Tuning an antibody against a Sel1 repeat protein

The target is a Sel1 repeat family protein from Mitsuokella, possibly just one domain of it. The site combines a loop near the start of the chain with neighbouring helices.

Target sequence: MHGSVLAGALLNRGINSYKAGHYEAALHDLFIADKQGHMKAARYIGLCYENGYGVKKDVKKAAEWFHKAASRGDETKNAPKPSPRANA

The binder is an antibody Fv, numbered sequentially along each chain.

Starting design: VH: QVQLQESGGGLVNLGGSMTLSCVASGFTFDDYVMSWVRQTPEKTLELVAAINNNGDKTYYPDTLKGRVTISRDNAKKTLYLQMSSLNFEDTALYYCARIFLENGYIDYWGQGTTVTVSS VL: DIELTQSPPSLPVSLGDQVSISCRSSQSLLHSNGYTYLHWYLQKPGQSPKLVIYKISNRASGVPDRFSGSGSGTDFTLKISRVAAEDLGLYFCSQTTQEPLTFGSGTKLEIK

Predicted structure:
Amino acid sequence: MHGSVLAGALLNRGINSYKAGHYEAALHDLFIADKQGHMKAARYIGLCYENGYGVKKDVKKAAEWFHKAASRGDETKNAPKPSPRANA
Amino acid sequence: QVQLQESGGGLVNLGGSMTLSCVASGFTFDDYVMSWVRQTPEKTLELVAAINNNGDKTYYPDTLKGRVTISRDNAKKTLYLQMSSLNFEDTALYYCARIFLENGYIDYWGQGTTVTVSS
Amino acid sequence: DIELTQSPPSLPVSLGDQVSISCRSSQSLLHSNGYTYLHWYLQKPGQSPKLVIYKISNRASGVPDRFSGSGSGTDFTLKISRVAAEDLGLYFCSQTTQEPLTFGSGTKLEIK
């Protein structure tokens, strides 16, 4: 499953939508990818709440999502954090 | 209207090479994992290759690895399958197939292009 | 790779019959996320396959309610309660729980 063609494809589509400014579509894919355990999804969801992209801005929810992302990253210890390339 | 239109099949000599193409329309091609599935004369369905939406991850069965290459040109909305060292077991109807990402099943199949390997 | 074995390979019927097609997998299709990704396709004569059932028991759009799916783990069944002429053809189960996706051996539903 990991490193495979289908695994991570929803995350990729979600990130591409995020970069294109299509935030509702991005969040649809990102929430599913998060439920599938993709670490980067939580970070991008946090960015959406932090900036009000596709959802009402909510810094408290953003912090919760960033904490979720960091907890997954802490399990791998040396994994680099994903770089958001968000731009409308 | 989602459409997948394969081409490039035909008769090919044992040991030969060929490239199949699939032109996609009616959807955002860049958003989908694409695949090639073949149906043998015995009607068995087999995944031949798959490629993720960005084009940077591919899958091939171990028995085809090294002689089959899937690629995509997202600007042209076209999927490709290059095959070499063809043998009689490669005779089949080759389908271009779109993957529904949420569940992984194939939600659209093309009509297929036939490859026949002869001596 | 996960192997899927269907039985029977050929199923002669009369229109109006109730029929069942079996699919067995070489290992459990229960994904760690709690879903089971077992699907059914119908290939009518001269046509490409089309989805009938996804995730065990969910009918695809436009599929009549005489089609139902059941099962868990490694054993799955497609049932057709009153076979119509448009239901004839080749049925495949398929799994997407584990890459690569794989297909069952096929069951041909045909008139006696």
């Amino acid at each position: 499953m990991h490193g495979s063609v289908l695994a991570g494809a929803l995350l990729n589509r979600g990130i591409n939508s995020y970069k294109a400014g299509h935030y509702e579509a991005a969040l649809h894919d990102l929430f599913i990818a998060d439920k599938q355990g993709h670490m980067k999804a939580a970070r991008y969801i946090g960015l959406c709440y932090e900036n009000g992209y596709g959802v009402k801005k909510d810094v408290k929810k953003a912090a919760e999502w960033f904490h979720k992302a960091a907890s997954r990253g802490d399990e791998t210890k040396n994994a680099p954090k994903p770089s958001p390339r968000a731009n409308a | 209207q989602v459409q997948l239109q394969e081409s490039g099949g035909g008769l090919v000599n044992l040991g030969g090479s060929m490239t199949l193409s699939c032109v996609a329309s009616g959807f955002t091609f860049d958003d989908y994992v694409m695949s090639w599935v073949r149906q043998t004369p015995e009607k068995t369905l087999e995944l031949v290759a798959a490629i993720n939406n960005n084009g940077d991850k591919t899958y091939y069965p171990d028995t085809l690895k090294g002689r089959v290459t899937i690629s995509r040109d997202n600007a042209k909305k076209t999927l490709y399958l290059q095959m070499s060292s063809l043998n009689f077991e490669d005779t089949a109807l080759y389908y271009c197939a779109r993957i529904f990402l949420e569940n992984g099943y194939i939600d659209y199949w093309g009509q297929g292009t036939t490859v026949t390997v002869s001596s | 790779d996960i192997e899927l074995t269907q039985s029977p390979p050929s199923l002669p019927v009369s229109l109006g019959d109730q029929v069942s097609i079996s699919c067995r997998s070489s290992q459990s299709l229960l994904h760690s996320n709690g879903y089971t990704y077992l699907h059914w396709y119908l290939q009518k004569p001269g046509q490409s396959p089309k989805l009938v059932i996804y995730k065990i028991s969910n009918r695809a759009s436009g599929v009549p309610d005489r089609f139902s799916g059941s099962g868990s783990g490694t054993d799955f069944t497609l049932k057709i309660s009153r076979v119509a002429a448009e239901d004839l053809g080749l049925y495949f189960c398929s799994q997407t729980t584990q890459e690569p996706l794989t297909f069952g051996s096929g069951t041909k539903l045909e008139i006696k």

All structures and outcomes here come from computational prediction and may not reflect real binding. Each variant is built on and compared with the baseline, the best design so far.

We begin with heavy Asn53Asp + light Thr97Asn + light Glu99Thr. Asn53 hydrogen-bonds to the backbone of target Ala9, Thr97 grazes target Met1, and Glu99 bonds to target Ser4 and the Val5 backbone. Engagement likely fades sharply. No reliable pose emerges, perhaps because two hydrogen-bonding anchors change at once.

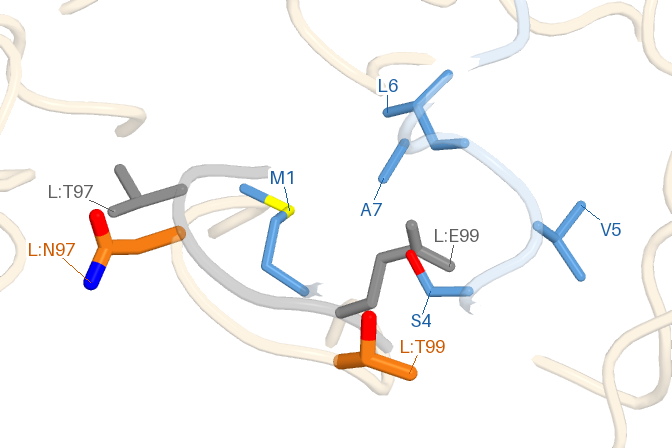
Light Glu99Thr + Thr97Asn overlaid on the baseline pose near target Met1 and Ser4 to Ala7, with old side chains gray, new ones orange and the target blue. Only one of the repeated predictions is pictured each time, with dashes for its possible hydrogen bonds; the text follows the consensus of the predictions, so the two can differ.

In heavy Lys57His + Tyr59Lys + Leu101Val, the first two residues skim the target loop, while Leu101 packs against target Ala9, Leu10 and Arg13. The mutations weaken predicted binding. His57 settles against target Ser4 and Val5, but Val101 misses Arg13, probably being too short, and heavy Glu102 loses its bond to target His28.

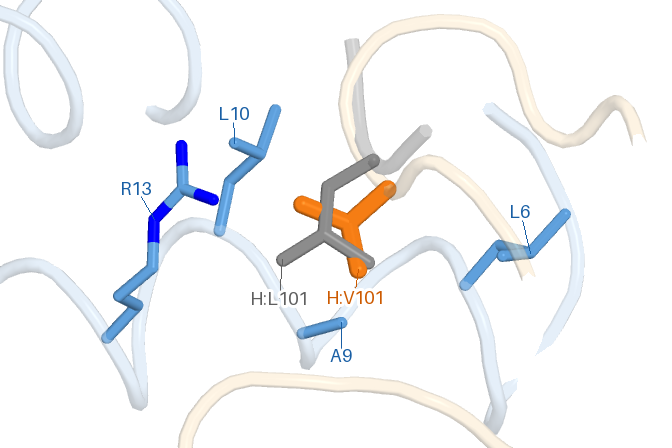
Heavy Leu101Val with target Leu6, Ala9, Leu10 and Arg13.

Heavy Leu101Phe + Glu102Leu changes that leucine and its neighbour, which forms a salt bridge with target Arg13 and bonds to His28. The variant shows poorer predicted binding. Its placement is uncertain, but leucine can supply neither polar interaction.

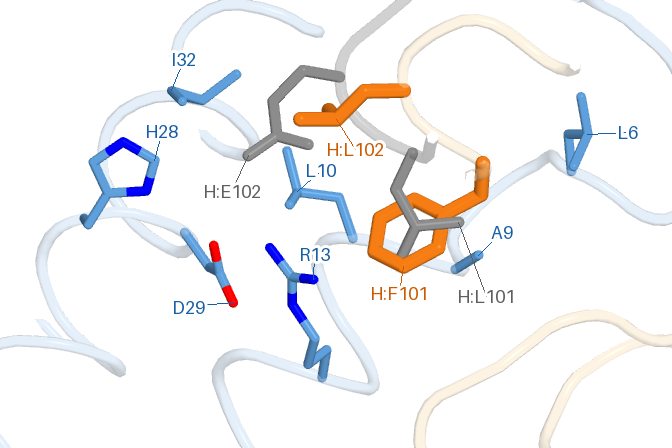
Heavy Leu101Phe + Glu102Leu with target Leu10, Arg13 and His28.

Heavy Phe29Asp + heavy Leu101Phe + light Glu99Tyr alters a residue with no steady target contact, the helix-packing leucine and the loop-binding glutamate. Against the baseline, predicted binding is much weaker. There is no dependable pose. The rings may fit poorly, or losing Phe29, usually buried, may unsettle its own loop.

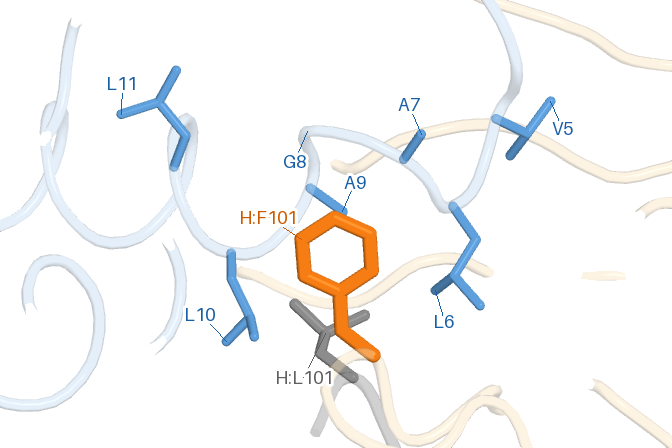
Heavy Leu101Phe overlaid on the baseline pose, with target Val5 to Leu11.

Next is heavy Tyr32Lys + heavy Tyr59Leu + light Glu99Tyr. The heavy tyrosines brush target Arg13 and Val5 respectively, while Glu99 holds the loop. The predicted call: far worse. No pose is convincing, and losing the glutamate's hydrogen bonds is a plausible cause.

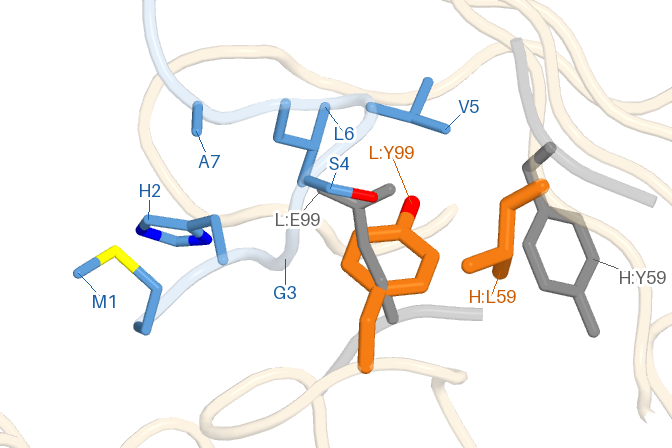
Light Glu99Tyr and heavy Tyr59Leu with target Met1 to Ala7.

Heavy Val33Thr + light Asn33Asp + light Glu99Pro replaces a valine resting on target Val5 and Leu6, an asparagine without lasting contact, and the same glutamate. Engagement likely drops steeply. The complex is unresolved, but proline cannot make the glutamate's side-chain bonds, and threonine adds polarity to a greasy contact.

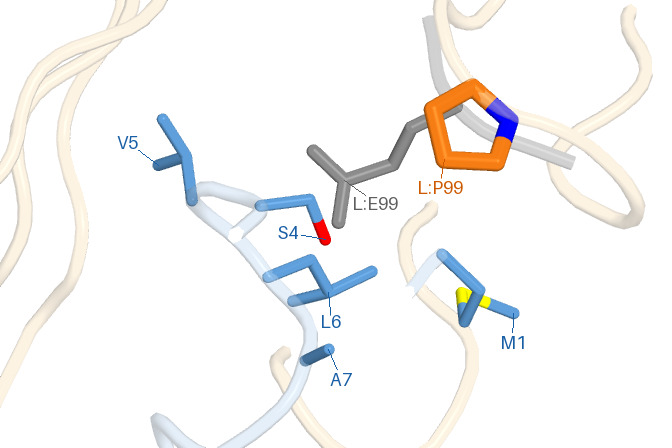
Light Glu99Pro overlaid on the baseline pose, with target Met1 and Ser4 to Ala7.

In heavy Ala50Ser + heavy Asn54Ile + light Asn33Gln, Ala50 lies against target Val5, Asn54 grazes target Asn12, and Asn33 has no steady partner. The mutations strengthen predicted binding, and all enter the baseline. Ser50 keeps the Val5 contact, Ile54 has no steady contact, and Gln33 just reaches target Lys35 and Gln36. These small changes do not clearly explain the gain.

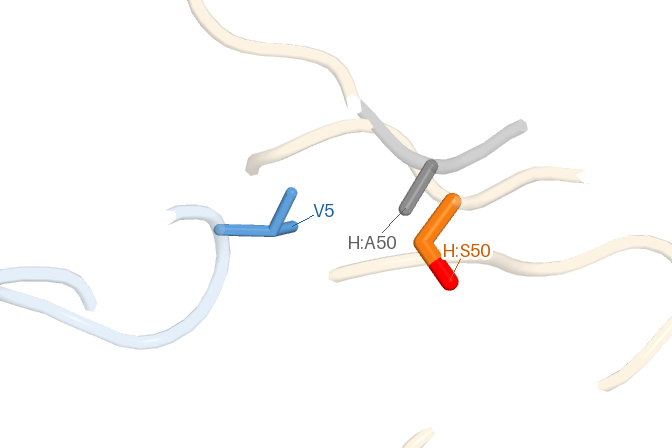
Heavy Ala50Ser with target Val5.

Heavy Ser50Tyr + Ile51Val + Ile99Val changes the serine against target Val5 and two isoleucines that skim Val5 and Leu6 respectively. The variant shows much poorer predicted binding. No trustworthy pose results. Tyrosine may be too bulky where alanine and serine fit.

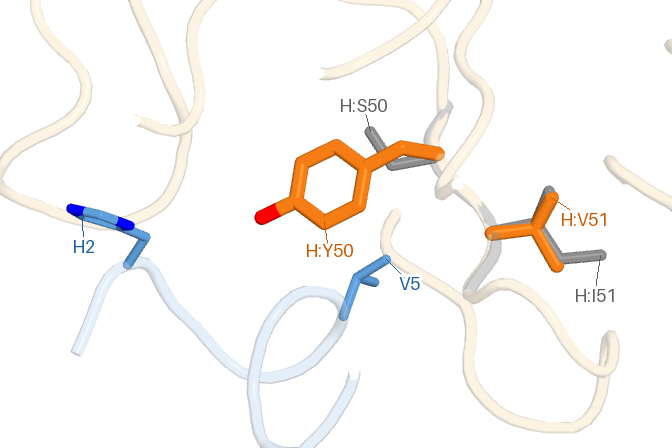
Heavy Ser50Tyr + Ile51Val overlaid on the baseline pose, with target His2 and Val5.

Heavy Ile51Leu + light Gln33Tyr swaps residues in faint contact with target Val5 and with Lys35 and Gln36, respectively. Against the baseline, predicted binding is stronger, so both are kept. Leu51 still only grazes Val5, while Tyr33 packs against target His2 and Gln36. Heavy Ile99 gains target Met1 and light Thr96 a backbone bond to His2, though heavy Val33 loses Leu6. A broader hold on the target's first residues may help.

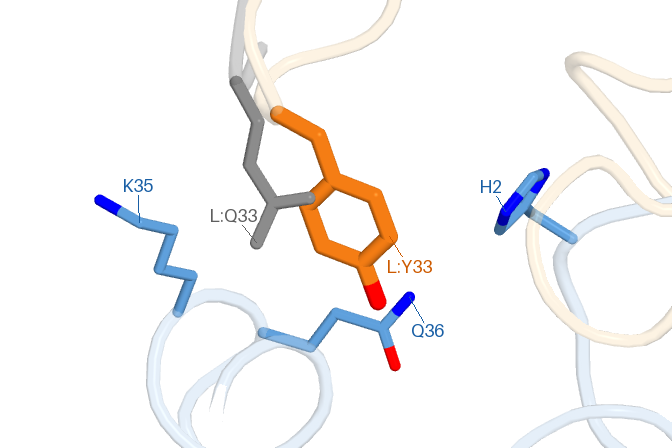
Light Gln33Tyr with target His2, Lys35 and Gln36.

Heavy Leu51Trp + light Tyr33Ser revisits both positions, one barely reaching target Val5, the other lying against His2 and Gln36. The predicted call: far worse. The pose shifts, Trp51 finds no steady partner, Ser33 keeps only Gln36, and heavy Asn53 lets go of target Ala9. Tryptophan's bulk may distort the loop carrying Asn53.

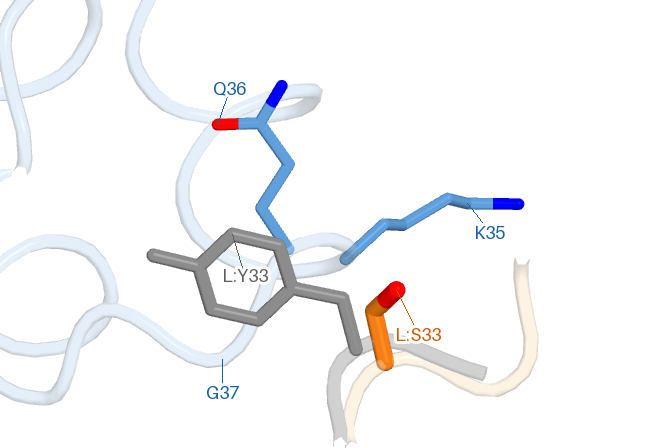
Light Tyr33Ser with target Lys35 to Gly37, the old binder overlaid on the new pose.

Heavy Ile54Asn + heavy Gly104Leu + light Tyr33Asn restores two original asparagines and replaces a glycine that brushes target Met1 and Leu6. Ile54 has no steady contact, and Tyr33 rests on His2 and Gln36. Engagement likely intensifies, and this becomes the baseline. In a shifted pose, Asn54 bonds to target Asn16 and Asn33 to the Gln36 backbone. Leu104 only skims Leu6, but heavy Val33 and Ile99 now pack there, while contacts with Met1 and His2 recede. The starting design has both asparagines without these bonds, so the new seating probably matters.

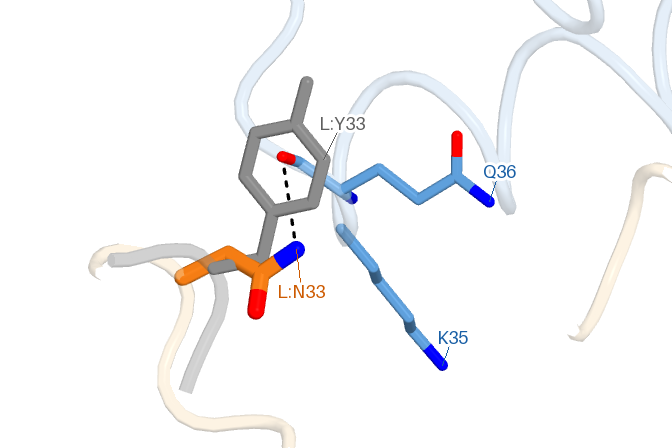
Light Tyr33Asn with target Lys35 and Gln36, the old binder overlaid on the new pose.

In heavy Asn52Tyr + Thr58Ile + Glu102Ala, Asn52 packs against target Val5 and Thr58 grazes it. Glu102 pairs with target Arg13 and His28 and now also contacts Ile32 and Gln36. The mutations greatly weaken predicted binding. No clear pose forms. Alanine forfeits the salt bridge, and tyrosine may crowd Val5.

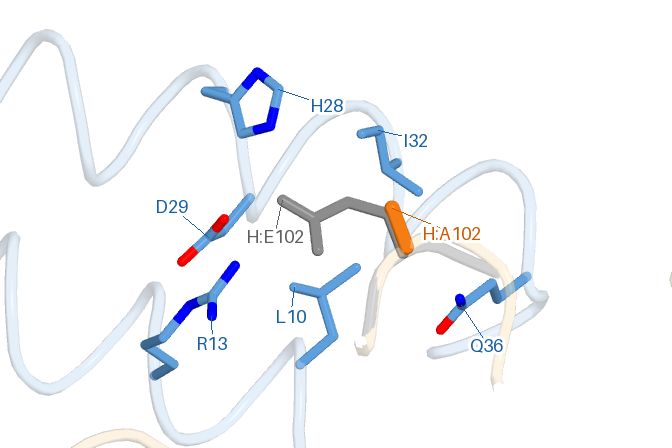
Heavy Glu102Ala overlaid on the baseline pose, with target Arg13, His28 and Ile32.

Heavy Asp31Trp + Lys57Val + Glu102Gln changes residues lying against target Arg13 and Ser4, plus the salt-bridging glutamate. The variant shows much poorer predicted binding. Trp31 adds a backbone bond to Arg13 and Val57 meets Val5, but Gln102 retains only Ile32 and Gln36. Since glutamine is nearly glutamate's shape, the charge seems important, even with the target's negative Asp29 nearby.

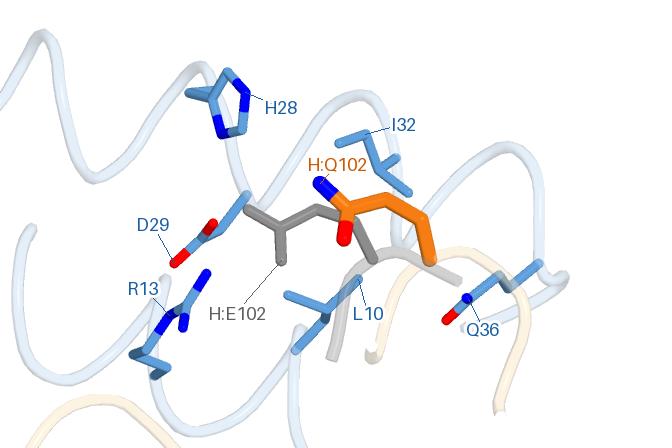
Heavy Glu102Gln with target Arg13, His28, Asp29, Ile32 and Gln36.

Heavy Leu51Ile + Asp56Glu + Leu104Asn concerns peripheral residues: the leucines skim target Val5 and Leu6, and Asp56 has no steady contact. Against the baseline, predicted binding is far weaker. The replacements touch much the same things, yet heavy Asn52, Asn53 and Asn54 lose their holds on target Val5, Ala9 and Asn16. The effect is probably indirect, through loop shape or seating.

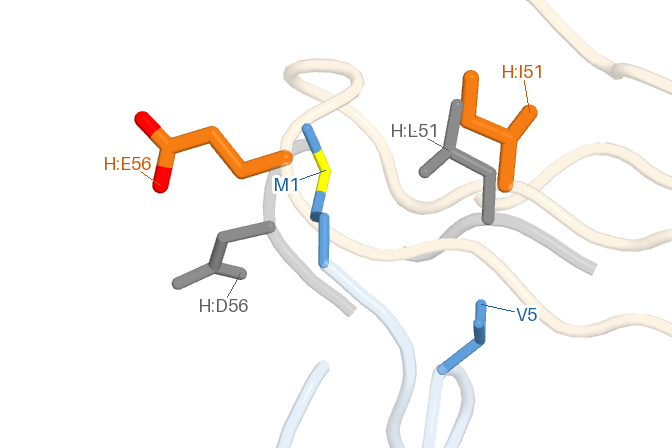
Heavy Leu51Ile + Asp56Glu with target Met1 and Val5.

Heavy Asp56Glu + Ile99Trp + Leu104Gly alters the same aspartate and two residues at target Leu6, where Ile99 packs and Leu104 makes glancing contact. The predicted call: far worse. Trp99 adds target His2 and Gly104 brushes Met1, but the bonds to Ala9 and Asn16 disappear again. New contacts at the target's tip apparently cannot compensate.

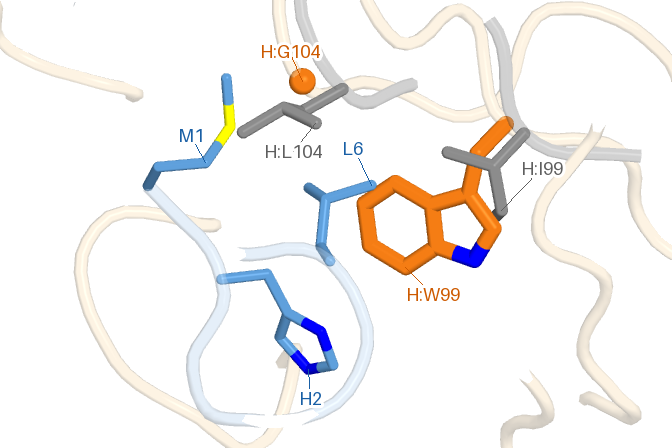
Heavy Ile99Trp + Leu104Gly with target Met1, His2 and Leu6.

In heavy Ser50Asp + heavy Leu101Met + light Glu99Asp, Ser50 touches target Val5 and Leu101 lies along the first helix. Glu99 by now bonds to the target backbone from Ser4 through Ala7. Engagement likely fades sharply. Asp50 and Met101 keep their packing, but Asp99 contacts only Ser4, and heavy Asn53 loses its Ala9 bond. Aspartate keeps the charge but seems too short to reach the backbone NH groups.

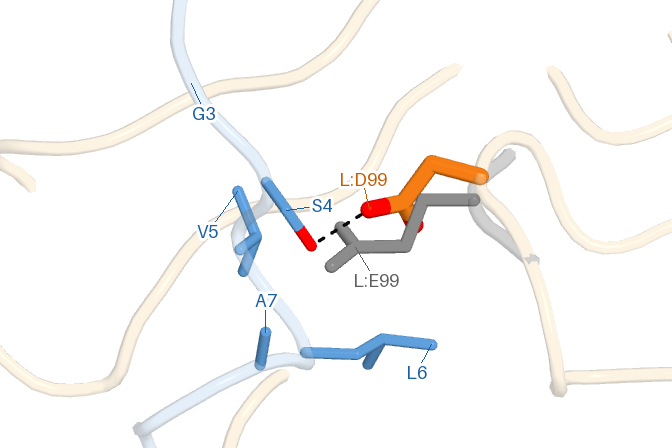
Light Glu99Asp with target Gly3 to Ala7.

Heavy Tyr59Leu + Leu101Ile + Glu102Ala replaces a tyrosine grazing target Val5 and the pair that grips Leu10 and Arg13. The mutations greatly weaken predicted binding. The pose is unreliable, and the missing glutamate is again a suspect.

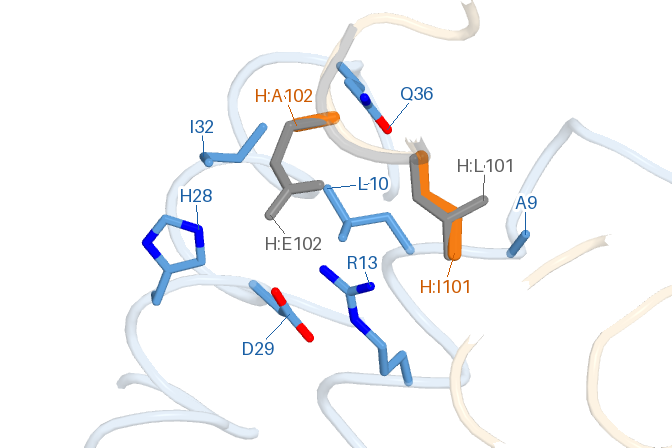
Heavy Glu102Ala + Leu101Ile overlaid on the baseline pose, with target Leu10, Arg13 and His28.

The best design overall comes from heavy Ile54Asn + heavy Gly104Leu + light Tyr33Asn. It differs from the start only by heavy Ala50Ser + Ile51Leu + Gly104Leu, yet is predicted to bind far better, with a confidently modelled interface.

Final design: VH: QVQLQESGGGLVNLGGSMTLSCVASGFTFDDYVMSWVRQTPEKTLELVASLNNNGDKTYYPDTLKGRVTISRDNAKKTLYLQMSSLNFEDTALYYCARIFLENLYIDYWGQGTTVTVSS VL: DIELTQSPPSLPVSLGDQVSISCRSSQSLLHSNGYTYLHWYLQKPGQSPKLVIYKISNRASGVPDRFSGSGSGTDFTLKISRVAAEDLGLYFCSQTTQEPLTFGSGTKLEIK

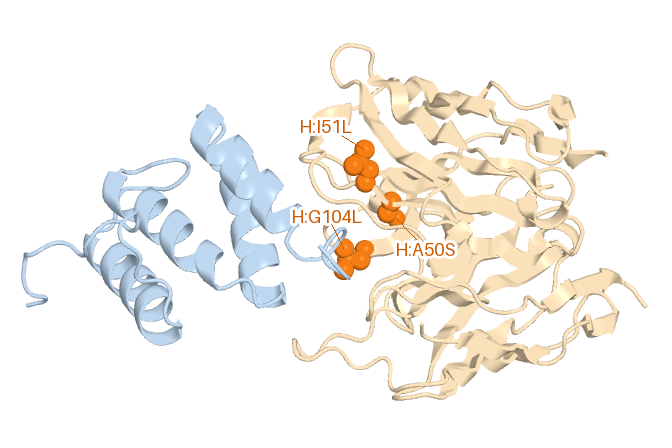
The final complex, with the target pale blue, the binder pale orange and side chains that differ from the start as orange spheres.

So what does this target want? Mutations always come in groups here, so single-position lessons are inferences. The predictions favor two glutamates: light Glu99, long enough to reach the target backbone from Ser4 to Ala7, and heavy Glu102, charged to pair with target Arg13 beside His28. They favor heavy Leu101 against target Ala9, Leu10 and Arg13, a small neutral residue at heavy 50 against Val5, and the aliphatic heavy Val33 and Ile99 against Leu6.

Asparagines supply further hydrogen bonds, from heavy 53 to target Ala9, heavy 54 to Asn16 and light 33 to Gln36, though the latter two positions tolerate alternatives. Leucines at heavy 51 and 104 hardly touch the target but may help seat the binder. The predictions argue against shortening or neutralizing either glutamate, putting large rings at heavy 50 to 52, 99 or 101, and trading the Ala9 backbone bond for extra contacts at the edge.